Design review of a minibinder against a Yersinia pestis tRNA methyltransferase

The target is tRNA (cytidine(34)-2'-O)-methyltransferase from Yersinia pestis.

Target sequence: MLNIVLFEPEIPPNTGNIIRLCANTGCQLHLIKPLGFTWDDKRLRRAGLDYHEFADIKHHHDYQAFLDSEKLDSTQPARLFALTTKGTPAHSAVSYQANDYLLFGPETRGLPAYILDALPAQQKIRIPMQADSRSMNLSNAVSVVVYEAWRQLGYPGALLKE

Starting minibinder, 67 residues: QYYIDLDADNLTLDEAWDKFYDLIDALENGEIDREELEEFYVRLKRRDGFEAYIDEFEDFIDQYLGF

Predicted starting complex, target first:
């Protein structure tokens, strides 16, 4: 199982799409507060989410609470990969393992320096893009990274046709 | 502090997302047309302090405006 971690997400439809993606791929979703929005019945209904997809989400008060809850080393979290345009290794250059953590920043700000500066260069990864392209939508970026990691793991839990 | 005053309506960012969802429900129920959804987006696009969110608003509404 992969862990998808959204740090202070800001845009309700992006988070809604990612909840559905995690349900479809068997990923554990983590939301690190504060969110830039509130969830209510209208937004859940509009996203097409049922109660158990929403109820399976882990919520964390802040980044340190996330590290503590997941028993990750606060100084060097070994299997935490941050998606950032400042990263050098391609997302596909990582050899993914079960229970890896994929960390994504808020849509308009990206991950803060205190998180990025604490990670080694090999754990700050980037999705390759054409030169001068505009930034990728958060839910698309999560989908790209999840499906690469899930492919490497052999699609555990997937219904595959021969 | 993410909230930004708009003209007389003073919609916060959170309230703007609620309005989009209401308008999309109304559109799907046949109570309004696509012009009304687009007009709301165009008004938000012109407001000070919403510049950082314009691409996200546009991505959301494109699925309903047929872009």

All structures and outcomes described here come from computation, and none has been measured in the laboratory.

Candidate 1 makes the substitutions K19L, I24V and E28R in helix 1 of the starting binder, which has no reliable placement on the target and so no contacts to describe. It underperforms the start in silico. It cannot be placed reliably either, leaving no structural explanation.

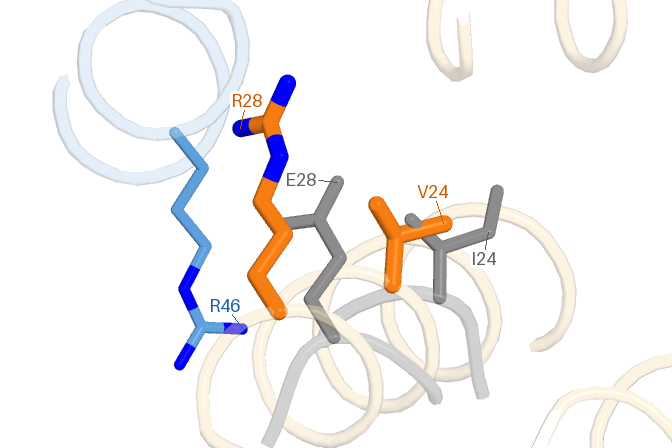
Binder substitutions I24V and E28R near target R46, with old side chains in gray, new ones in orange and the target residue in blue. The close-ups each come from a single predicted structure, whose polar contacts are dashed; the description keeps to bonds found in a majority of the models.

Candidate 2, again built on the start, pairs D22W in helix 1 with A52Q in helix 3. The pair underperforms in silico, and the binding mode stays unresolved.

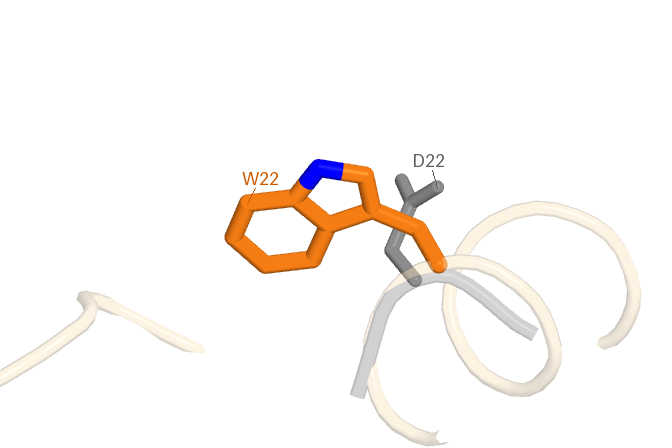
Binder substitution D22W, with the old binder laid onto the new pose and no target residue close enough to draw.

Candidate 3 removes an acid from helix 1 with D25Q and adds one to helix 3 with F60D. In silico it underperforms the start, with no dependable pose to show why.

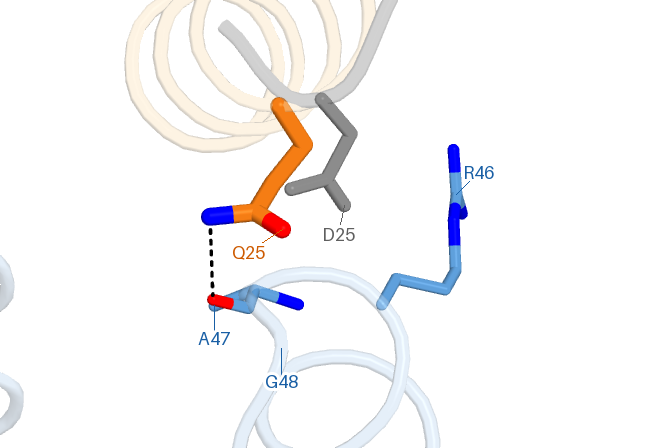
Binder substitution D25Q near target R46, A47 and G48, with the old binder superimposed.

Candidate 4 combines Y2W in the N-terminal loop, D14V in helix 1 and F60L in helix 3. These hydrophobic replacements underperform in silico and yield no credible pose. The start remains the running best.

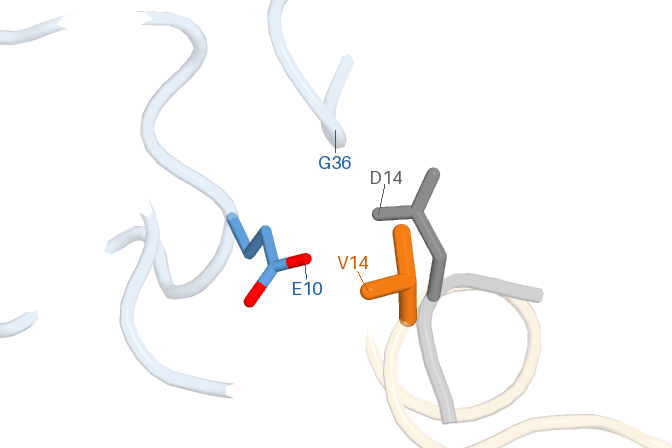
Binder substitution D14V near target E10 and G36, with the old binder superimposed.

Candidate 5 introduces N10G in the loop before helix 1, with D14Q and F20L in the helix itself. It outperforms the start in silico and becomes the running best. A defined pose now appears, in which binder Q14 lies against target G36, F37 and T38 and forms a backbone-to-backbone hydrogen bond with G36. Binder G10 and L20 make no consistent contact, but they could affect how the helix folds or sits, so the gain belongs to the three substitutions together.

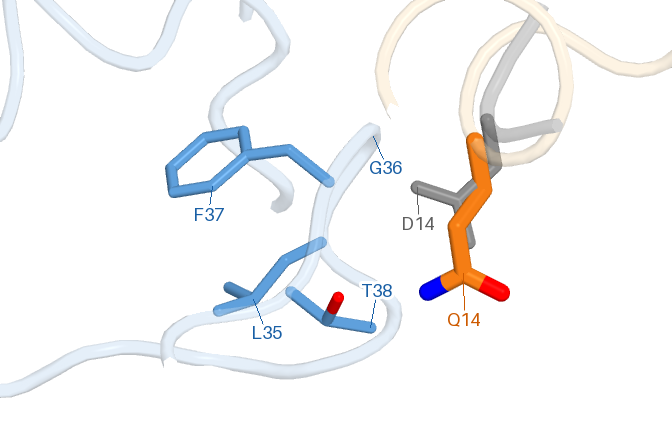
Binder substitution D14Q beside target L35, G36, F37 and T38, with the old binder superimposed.

Candidate 6 makes Q14D alone, replacing the glutamine that rests on the target's G36 to T38 loop. In silico it roughly matches the running best, and it is not kept. The aspartate hydrogen bonds to target T38 and forms a salt bridge with target R43. The pose shifts: binder L13 leaves target E10 and G36, and binder W17 loses its hydrogen bond to the E10 backbone. Binder D18 pairs with target K42 but also nears the like charge of target D40. These gains and losses appear to cancel, and the tie suggests that glutamine alone does not explain candidate 5.

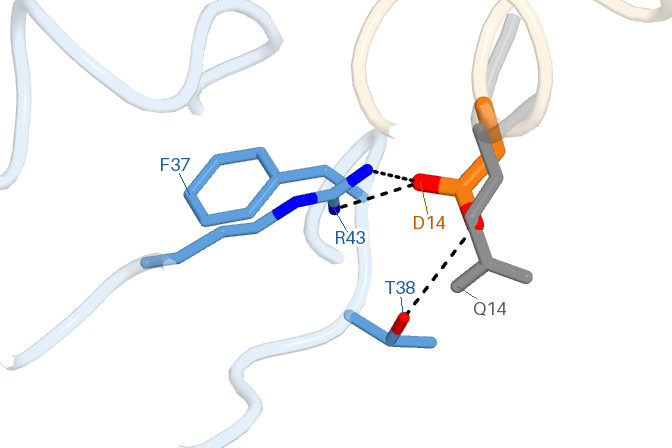
Binder substitution Q14D with target F37, T38 and R43, with the old binder superimposed.

Candidate 7 couples Q14D with E56F in helix 3, where the glutamate rests on target I11. The result is level with the running best in silico, and neither substitution is retained. Binder D14 again pairs with target R43 in a shifted pose, while F56 reaches both target I11 and E107. The ring's wider reach brings no evident net benefit in this combination.

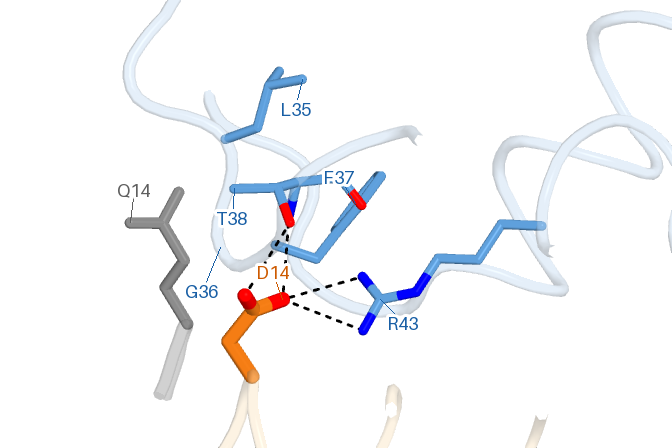
Binder substitution Q14D among target L35, G36, F37, T38 and R43.

Candidate 8 changes helix 1 with Y21D, I24E and D25F. Binder Y21 lies against target P12, R43 and R46, I24 only grazes R46, and D25 forms salt bridges with target K42 and R46. The candidate underperforms by a wide margin in silico and can no longer be placed with confidence. Acids might seem suited to this basic target helix, but the new ones probably cannot replace the tyrosine's packing and the existing salt bridges.

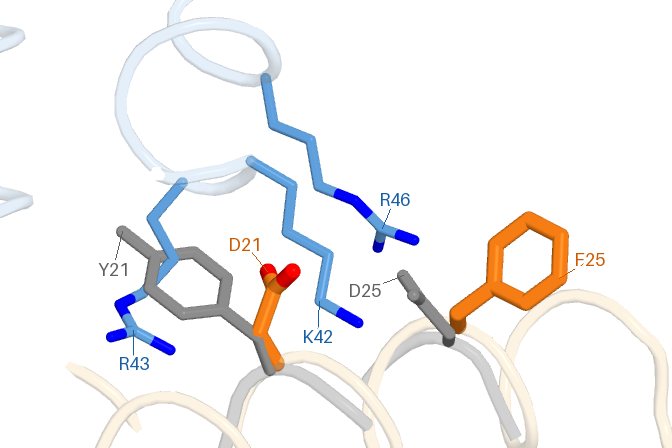
Binder substitutions Y21D and D25F near target K42, R43 and R46, with the old binder superimposed.

Candidate 9 carries Q14K, Y21Q and Y53K. Besides the contacts of binder Q14 and Y21, this affects helix 3, where Y53 hydrogen bonds to target E10 and T108 and packs against both and I11. In silico it underperforms heavily, and the defined pose disappears. Removing two interface rings is a plausible cause, although their effects cannot be separated from that of Q14K.

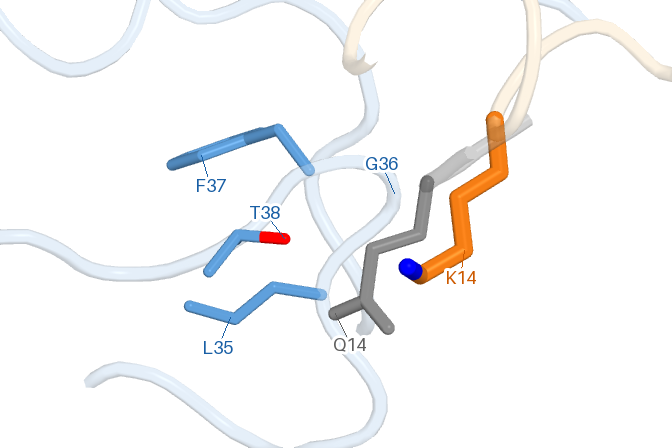
Binder substitution Q14K beside target L35, G36, F37 and T38.

Candidate 10 makes I24A, at the fringe of target R46, and E56Y, against target I11. It outperforms the running best in silico, and both substitutions carry forward. Binder Y56 covers target I11 and E107, and binder D18 gains packing against target R43. A tyrosine may suit a hydrophobic spot beside an acidic residue better than glutamate does. However, phenylalanine reached the same residues without a gain when paired with Q14D, and I24A may contribute here.

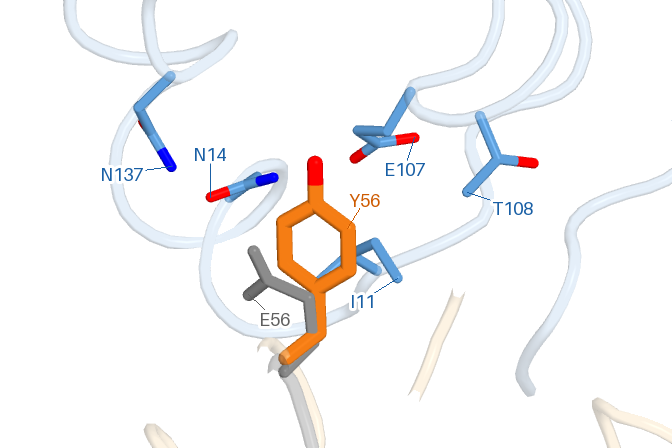
Binder substitution E56Y with target I11, N14, E107, T108 and N137.

Candidate 11 tries D18S and A52I. Binder D18 has a salt bridge to target R43 and a hydrogen bond to target T38, while A52 sits on target T108. Performance in silico is essentially unchanged, so the running best stands. Serine still hydrogen bonds to R43 and isoleucine still touches T108, which suggests some tolerance at both binder positions.

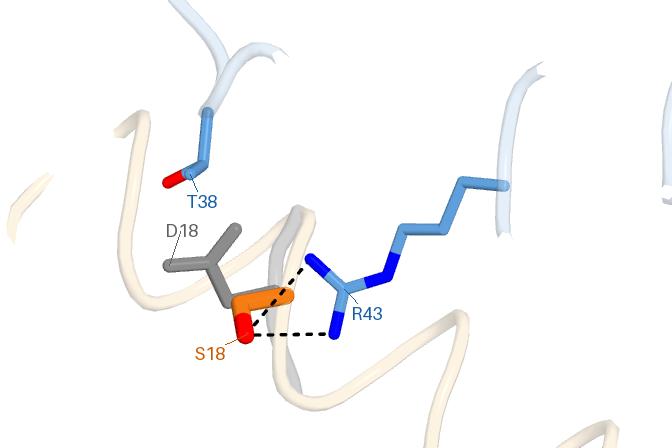
Binder substitution D18S near target T38 and R43.

Candidate 12 brings V42E in helix 2, D48E in the following loop and E58R in helix 3, all at binder positions without a lasting target contact. It outperforms in silico and becomes the running best. The new residues also make no lasting contact, and binder D18 loses its packing against target R43. The contacts do not explain the gain, though an effect on the binder's own fold is possible.

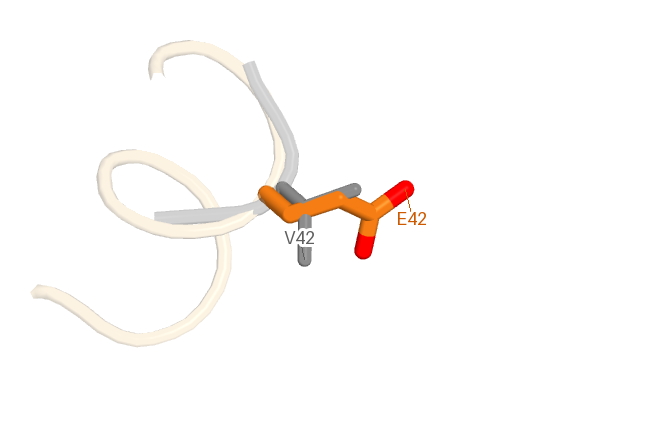
Binder substitution V42E, with no target residue close enough to draw.

Candidate 13 isolates Y21Q, replacing the ring that lies against target P12, R43 and R46. This single substitution sharply underperforms in silico. Glutamine keeps only the P12 contact, and binder Y56 loses target E107. New hydrogen bonds from binder Q14 and D18 to the target backbone do not compensate. The likely reason is that an aromatic ring offers the two arginines a broad, flat surface that glutamine lacks.

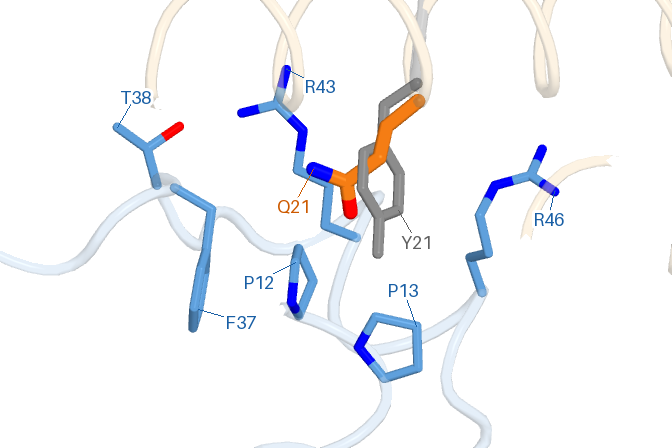
Binder substitution Y21Q with target P12, P13, F37, T38, R43 and R46.

Candidate 14 makes only Y53R, where the tyrosine hydrogen bonds to target E10 and packs against E10 and T108. In silico it underperforms severely, with no trustworthy pose remaining. Although arginine could in principle pair with E10, the site appears to depend on the tyrosine's rigid ring and hydroxyl. That reading also fits the lysine in candidate 9.

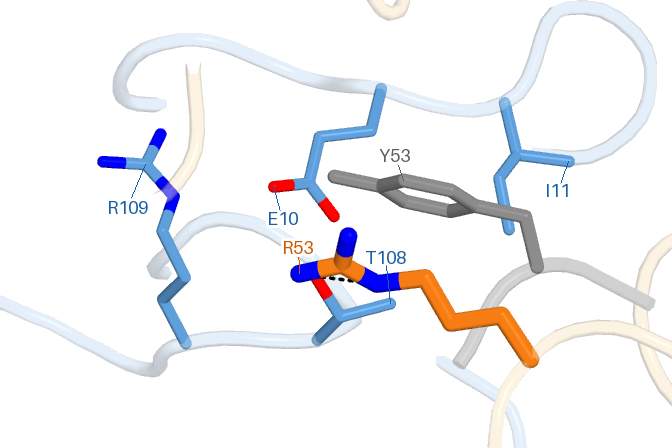
Binder substitution Y53R near target E10, I11, T108 and R109.

Candidate 15 joins Q14D, at the target's G36 loop, to Y3P in the N-terminal loop and L20T in helix 1, two positions with no regular target contact. The combination underperforms in silico. Binder D14 engages target T38 and R43 as the pose shifts, and binder D22 gains a salt bridge to target R46. Binder L13 loses target E10, while W17 loses its E10 hydrogen bond and its packing on target F37. Since Q14D alone was neutral earlier, the other substitutions may be responsible, perhaps through the fold.

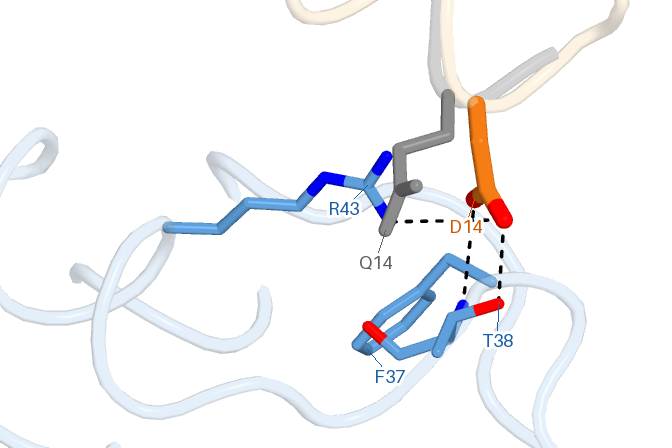
Binder substitution Q14D near target F37, T38 and R43, with the old binder superimposed.

Candidate 16 combines Q14D with E38K, away from the interface in helix 2, and A52P, where alanine touches target T108. It falls far behind, underperforming the running best in silico. Binder D14 again bridges to target R43, with the same losses at binder L13 and W17, and P52 keeps the T108 contact. Proline lacks a backbone amide hydrogen and may disturb helix 3 next to binder Y53, but no candidate tests it alone.

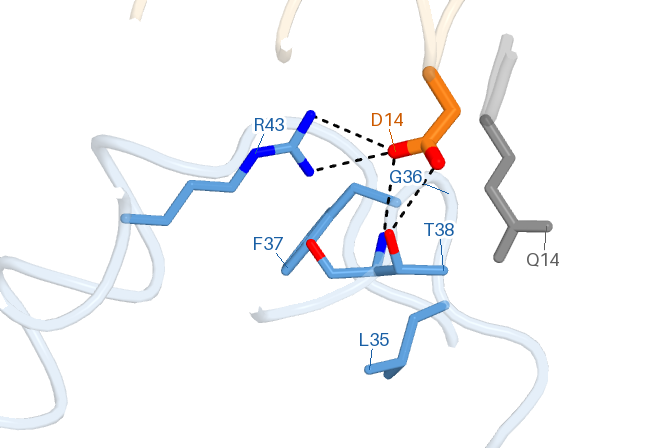
Binder substitution Q14D with target L35, G36, F37, T38 and R43.

Candidate 17 restores three starting residues through Q14D, A24I and E48D. Binder Q14 holds the target's G36 loop, A24 just brushes target R46, and E48 has no stable contact. The reversions underperform in silico. Isoleucine still only skims R46, D48 stays off the interface, and D14 brings its familiar exchange of contacts. The loss could reflect undoing parts of earlier gains, or a greater cost of Q14D in this background.

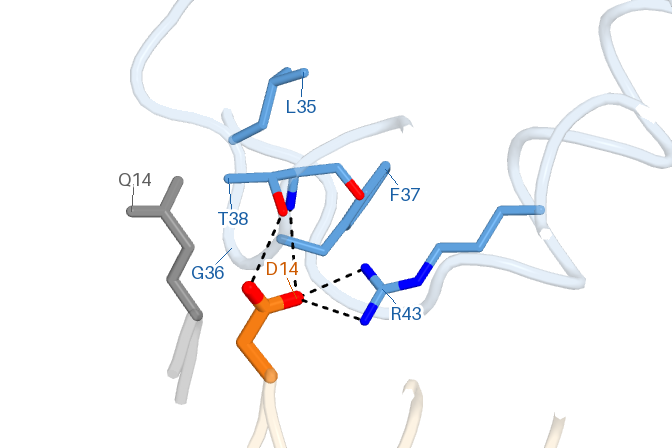
Binder substitution Q14D beside target L35, G36, F37, T38 and R43.

Candidate 18 makes A24L alone, at the alanine that scarcely reaches target R46. It outperforms the running best in silico and replaces it. Leucine packs against R46, probably because it is longer than alanine and branches farther from the backbone than isoleucine. The gain comes despite binder D18 losing its hydrogen bond to target T38, Y21 losing target P12 and Y64 losing target R46.

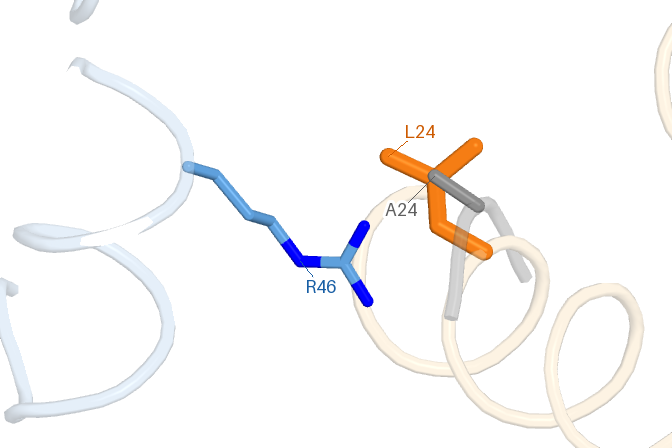
Binder substitution A24L beside target R46.

Candidate 19 applies Q14H, E28Y and Y56K. Binder Q14 contacts target G36, F37 and T38, E28 in helix 1 forms a salt bridge with target R46, and Y56 covers target I11 and E107. In silico the candidate underperforms greatly and has no dependable pose. Losing a salt bridge and an aromatic contact together is a likely cause, but the share of each substitution is unknown.

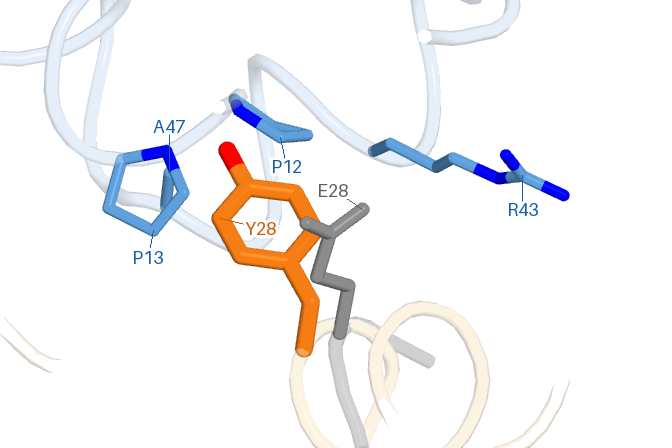
Binder substitution E28Y with target P12, P13, R43 and A47, with the old binder superimposed.

The best design overall is candidate 18, which differs from the start by N10G, D14Q, F20L, I24L, V42E, D48E, E56Y and E58R. It far outperforms the start in silico, and its interface is predicted with moderate confidence.

Final sequence: QYYIDLDADGLTLQEAWDKLYDLLDALENGEIDREELEEFYERLKRREGFEAYIDYFRDFIDQYLGF

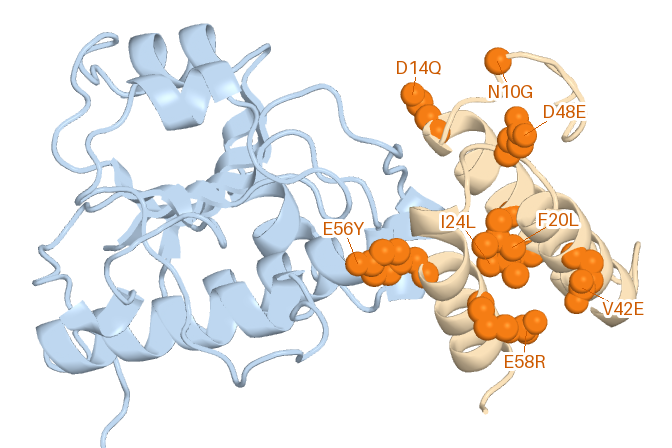
The whole final complex, with the target in pale blue, the binder in pale orange and side chains that differ from the start as orange spheres.

The predictions favor a binder that meets the target's basic helix with both packing and charge. Binder Y21 lies against target R43 and R46, and L24 adds packing on R46, with each choice supported by a single substitution. Around them, binder D18 pairs with target R43, D25 with K42 and R46, and E28 with R46. Serine seems tolerated at position 18, while the acids at 25 and 28 are never changed alone.

On the target's loops, the models favor hydrophobic and aromatic side chains with a few hydrogen bonds. Binder Y53, against target E10 and T108, has the clearest support. Tyrosine at binder position 56 covers target I11 and E107, and alanine or isoleucine fits at 52. Binder L13 rests on target E10 and G36, and W17 bonds to the E10 backbone while packing on target I11, P12 and F37, although neither binder residue is varied. Glutamine at binder position 14 accompanies this arrangement, whereas aspartate trades some of those contacts for others without a predicted gain.

The predictions argue against replacing binder Y21 or Y53 with flexible polar or charged residues, even where the charge looks complementary. Less directly, they disfavor removing the acids facing target R46, placing lysine at binder position 56, or putting proline at 52. They also leave room for gains at binder positions outside the interface.